Mutational analysis of a nanobody against a bacterial nucleoside deaminase

The target is a bacterial nucleoside deaminase. The site comprises its N-terminal helix, a neighboring strand and part of a second helix.

Target sequence: MDGIATQHQKHMATALALAEESLQAGGGPFGAVIVKNNRVIGRGNNRVTLDNDPTAHAEMVAIRRACRAMNDFQLADCIIYVNCEPCPMCLAALYWAGVTAIFFAADRNDAAAIGFADNLIYQELARSPTERRIPMHQLMRTEALHGFRLWDELEDKIPY

Starting nanobody: QVQLQESGGGLVQAGGSLRLSCAASRSILRGYLVNWYRQPPGMQRELVATIGSYGLTIYADSVKGRFTISRDRARNTVYLQMNSLKPEDTGVYYCNAVSLEQEPRGDDEYWGQGTQVTVSS

Folding the sequences together gives this model.
Amino acid sequence: MDGIATQHQKHMATALALAEESLQAGGGPFGAVIVKNNRVIGRGNNRVTLDNDPTAHAEMVAIRRACRAMNDFQLADCIIYVNCEPCPMCLAALYWAGVTAIFFAADRNDAAAIGFADNLIYQELARSPTERRIPMHQLMRTEALHGFRLWDELEDKIPY
Amino acid sequence: QVQLQESGGGLVQAGGSLRLSCAASRSILRGYLVNWYRQPPGMQRELVATIGSYGLTIYADSVKGRFTISRDRARNTVYLQMNSLKPEDTGVYYCNAVSLEQEPRGDDEYWGQGTQVTVSS
Repeated sequence: MDGIATQHQKHMATALALAEESLQAGGGPFGAVIVKNNRVIGRGNNRVTLDNDPTAHAEMVAIRRACRAMNDFQLADCIIYVNCEPCPMCLAALYWAGVTAIFFAADRNDAAAIGFADNLIYQELARSPTERRIPMHQLMRTEALHGFRLWDELEDKIPY
Repeated sequence: QVQLQESGGGLVQAGGSLRLSCAASRSILRGYLVNWYRQPPGMQRELVATIGSYGLTIYADSVKGRFTISRDRARNTVYLQMNSLKPEDTGVYYCNAVSLEQEPRGDDEYWGQGTQVTVSS
């Protein structure tokens, strides 16, 4: 059995190779692998321009594939390896998935230097909701709460 | 399924050179990441070198500048050129291929049987 450092290096090398594959296919230079018990259960690379999906970052693709493979909406006891520090969207998705650890190589400044800056998103998250560039308007709150009461009263719901 | 066979190991004096070959039973030139590992006597396996399909190469610090990983597209073979060999390079060298297929239908990792490299002082 390989040592733990060798296992991390192997999976990061796979993420780096997936980023290379993405470049050749016309996507951004990003790759991710999700691992459980030292076995890859999900792979992803950037498909934003290929699938016309602004959320199709390597991490998002890997999460969706891993969940399909596990037939589960949670990735408990899983580690993700990604060639670049996750942006705020992907980091939040990893929290929802419940991964145990994130290994990354390039950082957000490296990504920004080649045109993939996420600094605006960090700034916007720190602002009061009413001060953000995308306007948000609350509407029909009282009516929306009906569905929440129905959920709260369900006894056999699957919480998450 | 991919079958991997290493060759080119042997006994060599310190400072010498060897070229290891990893022949694959089917094309591994695209869609696979190919790794060379070594297992020194009494130690765990360690990653030595890695080659991707489009120019990615990665080397352990202990072999940088001395080892070169390459592909021969015509022979469906990956090579590890080992120069300036040291006794510390002694071990069993394994070829490993990892599938980059995003939705694989079978095993996604393959290992060769290994080839012995012995570097005498």

All structures and binding effects are computed, not measured. Numbering is sequential along each chain and follows no antibody scheme. Mutations are always in the nanobody, and their contact partners are target residues. Each variant derives from the reference, the best design so far, and is compared with it.

1. L33F, P104S and D108Y alter the starting design, where L33 rests on target A13, T14 and A17, P104 grazes R43, and D108 forms a salt bridge with R43. The variant scores below the reference. F33 keeps the same partners, S104 has none, and Y108 shifts to R39 and V40. Losing the salt bridge may contribute, although no mutation is isolated.

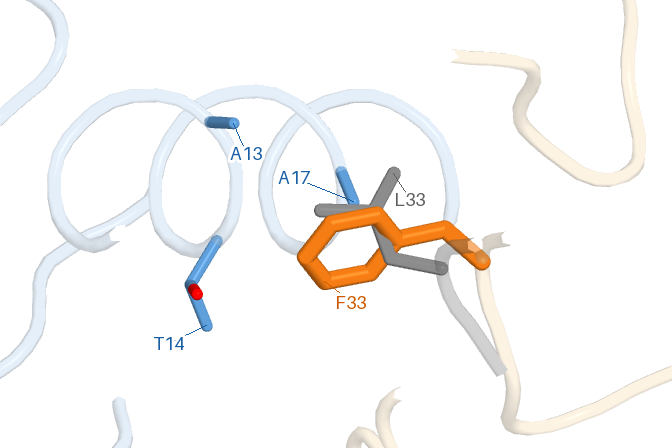
L33F is shown with the old side chain gray, the new one orange, and target A13, T14 and A17 blue. Each close-up shows one of several predicted models, with close polar atoms joined by dashes; the text goes by what most predictions agree on, which may be fewer bonds.

2. Q102L replaces a CDR3 glutamine that hydrogen-bonds to target N45 and R65. The mutation is computed to be favorable and enters the reference. L102 lies against R43, G44 and R65, suggesting that this polar-looking patch rewards nonpolar contact with backbone and arginine stems.

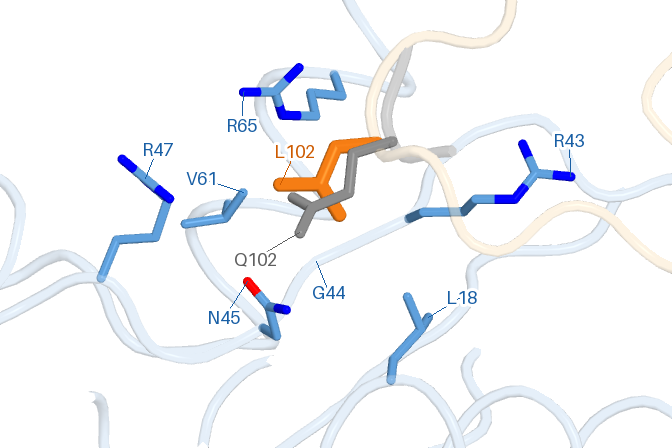
Q102L is shown with target R43, G44, N45 and R65.

3. L33P, G55T and P104Y change CDR1's contact with the target helix, a CDR2 glycine whose backbone bonds to E20, and the proline near R43. The calculation strongly disfavors the combination. P33 retains only A17, T55 adds a bond to E20, Y104 reaches A69, and binder E103 loses R65. Reduced helix coverage and the broken salt bridge are plausible causes.

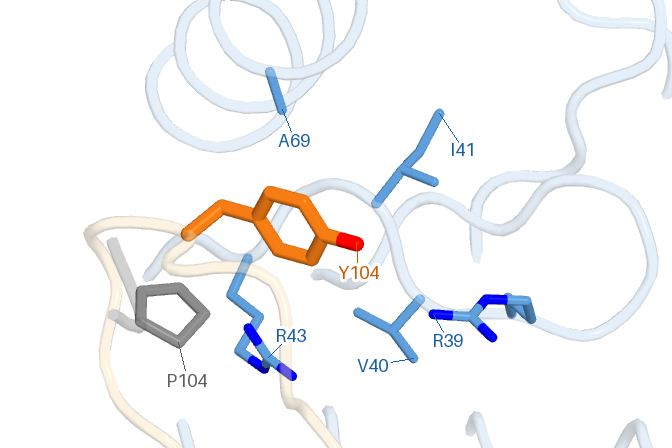
P104Y is shown near target R43 and A69, with the old binder superimposed on the new pose.

4. S99D puts a charge on a CDR3 residue whose backbone bonds to target R43. It is predicted to be highly damaging. D99 only brushes R43 and the bond disappears, so the carboxylate may pay for shedding water without gaining a partner.

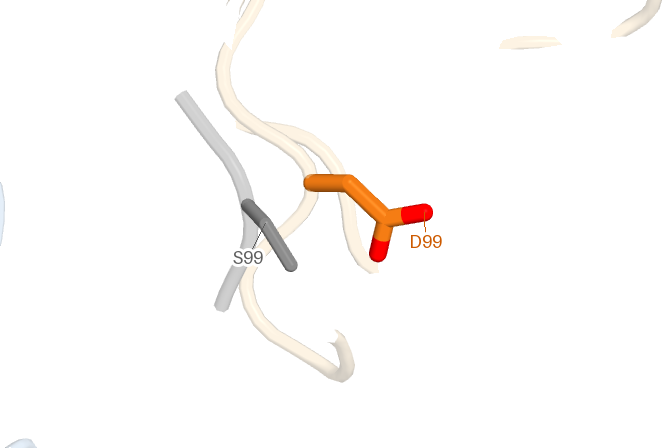
S99D is shown on its own.

5. L102H exchanges the leucine lying against target R43, G44 and R65. This variant falls far below the reference in the calculation. H102 hydrogen-bonds to R65 but leaves R43 and G44, while binder E103 loses its salt bridge to R65. A polar ring apparently substitutes poorly for leucine's packing.

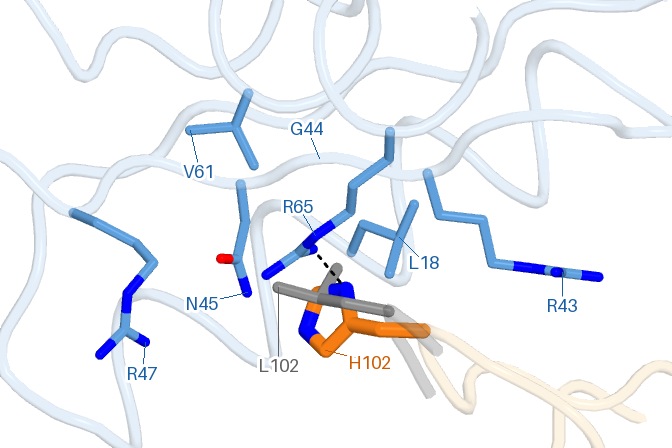
L102H is shown among target R43, G44 and R65.

6. S99A, L100F and L102A affect the serine bonded to target R43, the leucine covering A17, L18 and E21, and the leucine beside G44. The variant underperforms severely in silico. No reliable binding geometry emerges, so contacts cannot explain the result.

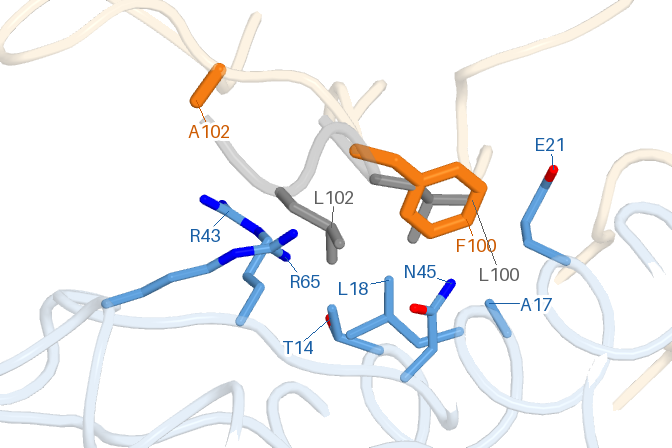
L100F and L102A are shown with target A17, L18, E21, R43 and R65.

7. E103Y removes a CDR3 glutamate paired with target R65 and R68. The change is computed to be unfavorable. Y103 still leans on R65, while binder L102 trades R65 for N45. Aromatic contact probably cannot replace the charge pairing.

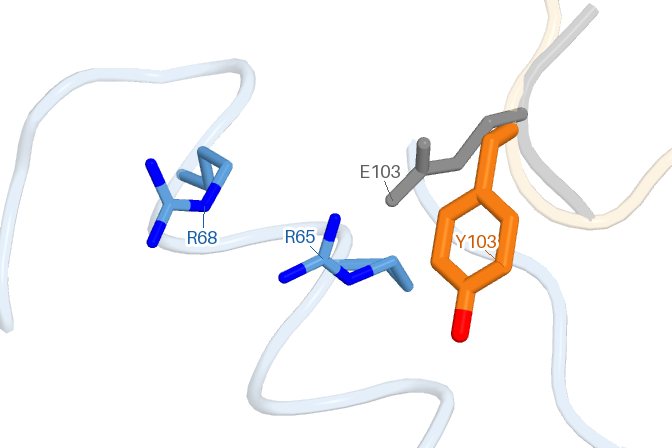
E103Y is shown beside target R65 and R68.

8. V98I, E101D and P104L modify loosely engaged CDR3 residues: V98 skims target K10 and T14, and the others skim R43. The variant outperforms the reference in silico and replaces it. I98 meets K10, the D101 backbone bonds to R43, and L104 contacts I41. Binder L102 also gains N45 and a backbone bond to R65. The loop seems better seated, though no single mutation can be credited.

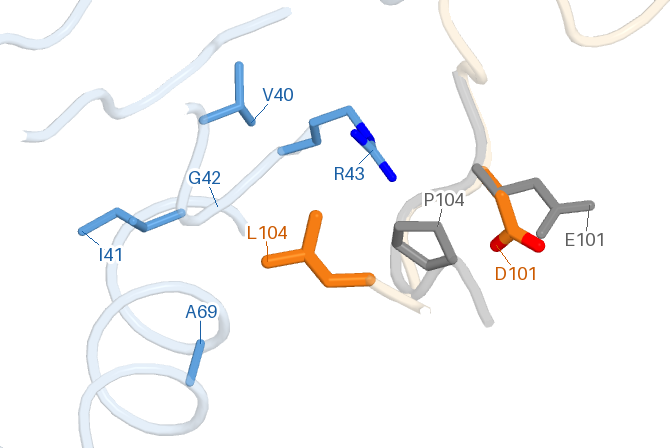
P104L and E101D are shown near target I41 and R43.

9. E109I replaces the CDR3 glutamate that forms a salt bridge with target K10. The calculation heavily disfavors it. I109 finds no lasting partner, which points to the lost charge pair as the cause.

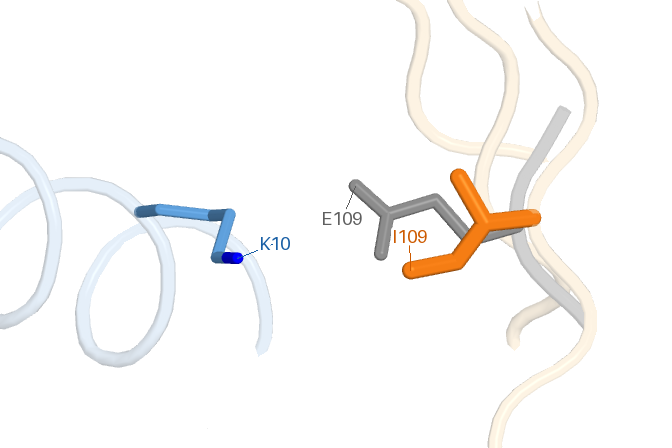
E109I is shown with target K10.

10. I58K changes a CDR2 isoleucine resting on target A13. The predicted effect is very damaging. K58 makes no stable contact, presumably because alanine's small nonpolar surface offers nothing to a flexible, charged side chain.

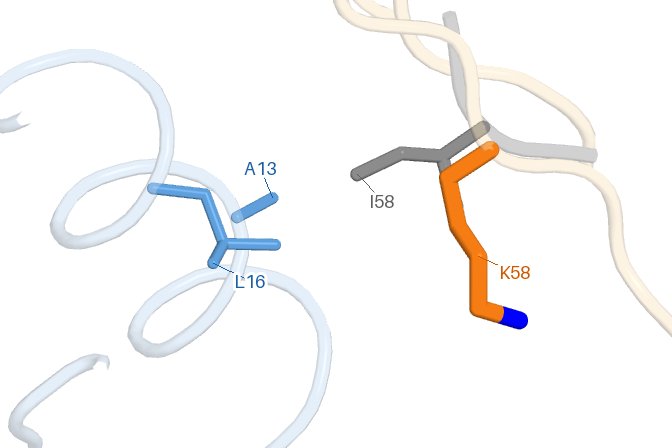
I58K is shown near target A13 and L16.

11. L56V shortens a CDR2 residue that covers target L16 and A17 and bonds to E20 through its backbone. The variant scores far below the reference. V56 keeps that bond but loses L16 and A17, and binder S53 loses its own bond to E20. Valine probably lacks the reach for this hydrophobic patch.

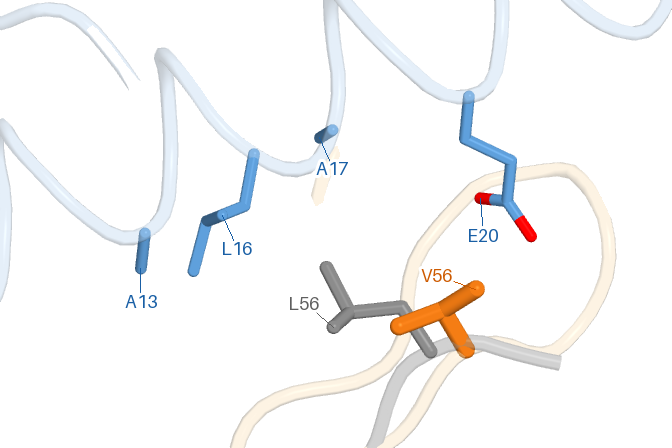
L56V is shown with target L16, A17 and E20.

12. L102Y enlarges the leucine now contacting target R43, G44, N45 and R65. It is computed to be highly unfavorable. Y102 touches L18, N45 and R65 but gives up R43, G44 and the backbone bond to R65. As with histidine, a ring appears to fit poorly against the strand.

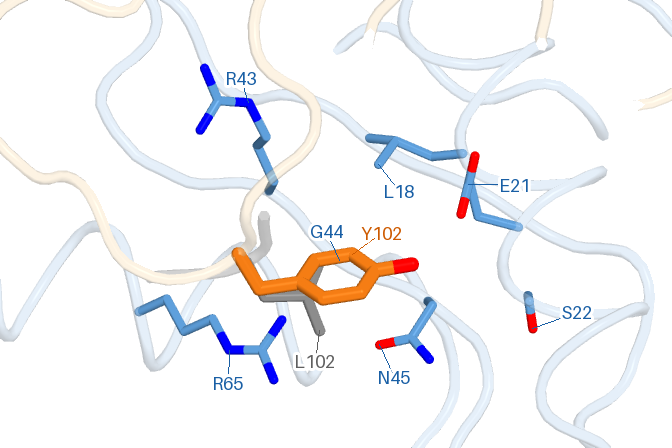
L102Y is shown among target L18, R43, G44, N45 and R65.

13. R30T, L33I and L104P change a CDR1 arginine without a stable partner, the leucine on target A13, T14 and A17, and the leucine on I41. Together they underperform in silico. T30 remains unengaged, I33 loses T14, P104 leaves I41, and binder D101 no longer bonds to R43. Restoring proline may undo part of the earlier gain, but I33 could also contribute.

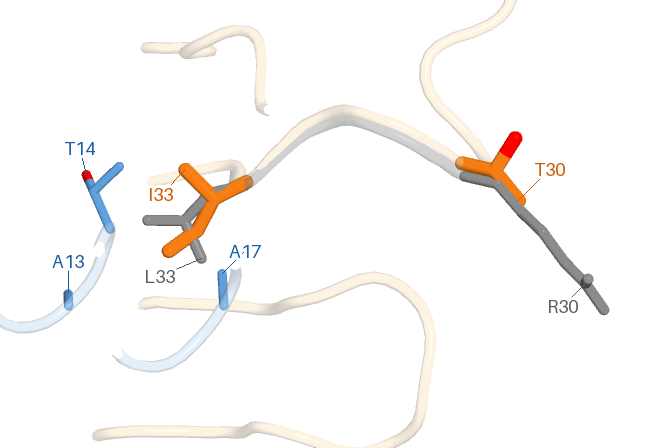
L33I and R30T are shown with target A13, T14 and A17.

14. L33R, S99N and L102I replace the same CDR1 leucine, a serine now only grazing target R43, and the leucine spanning R43 to N45 and R65. The set is strongly disfavored by the calculation. R33 adds hydrogen bonds to K10 and T14, and N99 bonds to R43, yet I102 loses N45. Binder D101 and D108 lose their polar links to R43, and L104 leaves I41. The new bonds apparently cannot offset a disturbed CDR3.

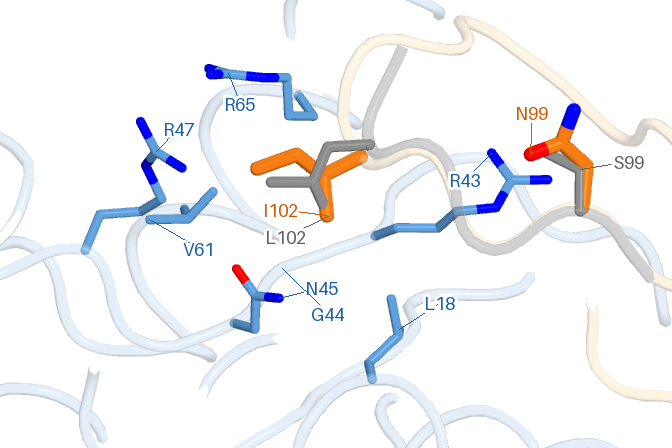
L102I and S99N are shown near target R43, G44, N45 and R65.

15. L33I, S53E and L56P combine the CDR1 change with two CDR2 positions whose backbones bond to target E20, with L56 also covering L16 and A17. The result scores far below the reference. I33 again loses T14, E53 approaches the like-charged E21, and the CDR2 backbone bonds to E20 vanish. Charge repulsion and proline's missing amide hydrogen are likely contributors.

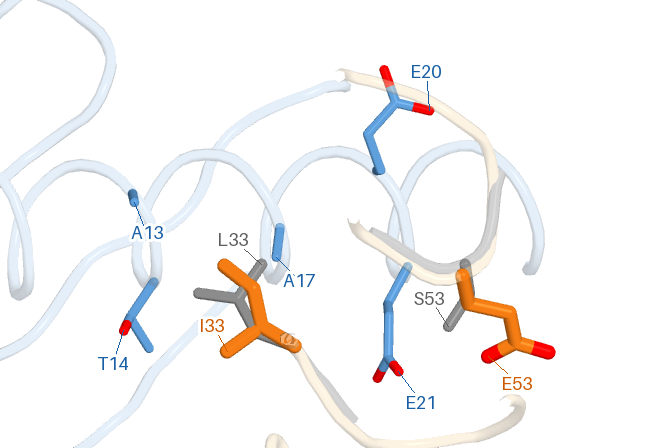
L33I and S53E are shown with target A13, T14, A17, E20 and E21.

16. G31M, L102N and D108N alter a CDR1 glycine skimming target E21, the leucine against the strand, and the aspartate paired with R43. The combination is predicted to be severely damaging. M31 gains contact with E21, but both asparagines hardly engage the target, and binder E103 loses its salt bridge to R65. Lost packing and charge pairing probably outweigh the added contact.

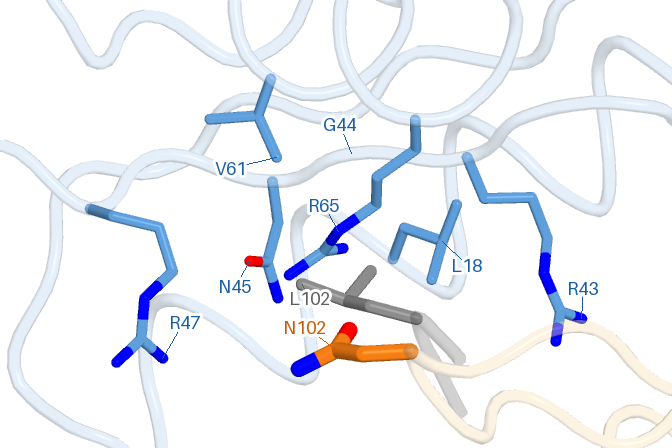
L102N is shown among target R43, G44, N45 and R65.

The best design is variant 8, which carries V98I, E101D, Q102L and P104L. It scores far above the starting nanobody, and its interface is predicted with confidence.

Final sequence: QVQLQESGGGLVQAGGSLRLSCAASRSILRGYLVNWYRQPPGMQRELVATIGSYGLTIYADSVKGRFTISRDRARNTVYLQMNSLKPEDTGVYYCNAISLDLELRGDDEYWGQGTQVTVSS

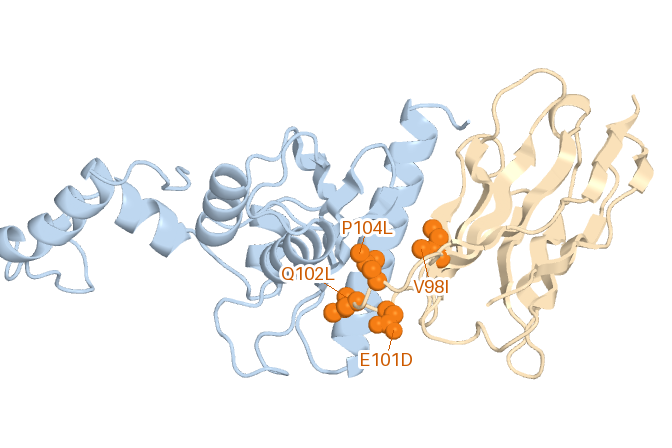
The final complex is shown with the target pale blue, the binder pale orange, and side chains that differ from the start as orange spheres.

Along the target's N-terminal helix, the predictions favor nonpolar side chains over A13 to L18. Single mutations support binder L56 and I58, whereas L33 and L100 change only in combinations. The favored CDR2 also presents its backbone, from S53 to L56, to target E20. Framework Y37, R45 and L47 contact target T6, D2 and Q9, respectively, but remain untested.

In CDR3, the calculation prefers leucine at 102 to glutamine, histidine or tyrosine, and favors I98, D101 and L104 as a group. Acidic side chains suit the surrounding basic residues: binder E103 pairs with target R65, E109 with K10 and, on less direct evidence, D108 with R43. The predictions argue against removing these acids, shortening L56, placing lysine at 58 or aspartate at 99, and trading close packing for extra hydrogen bonds.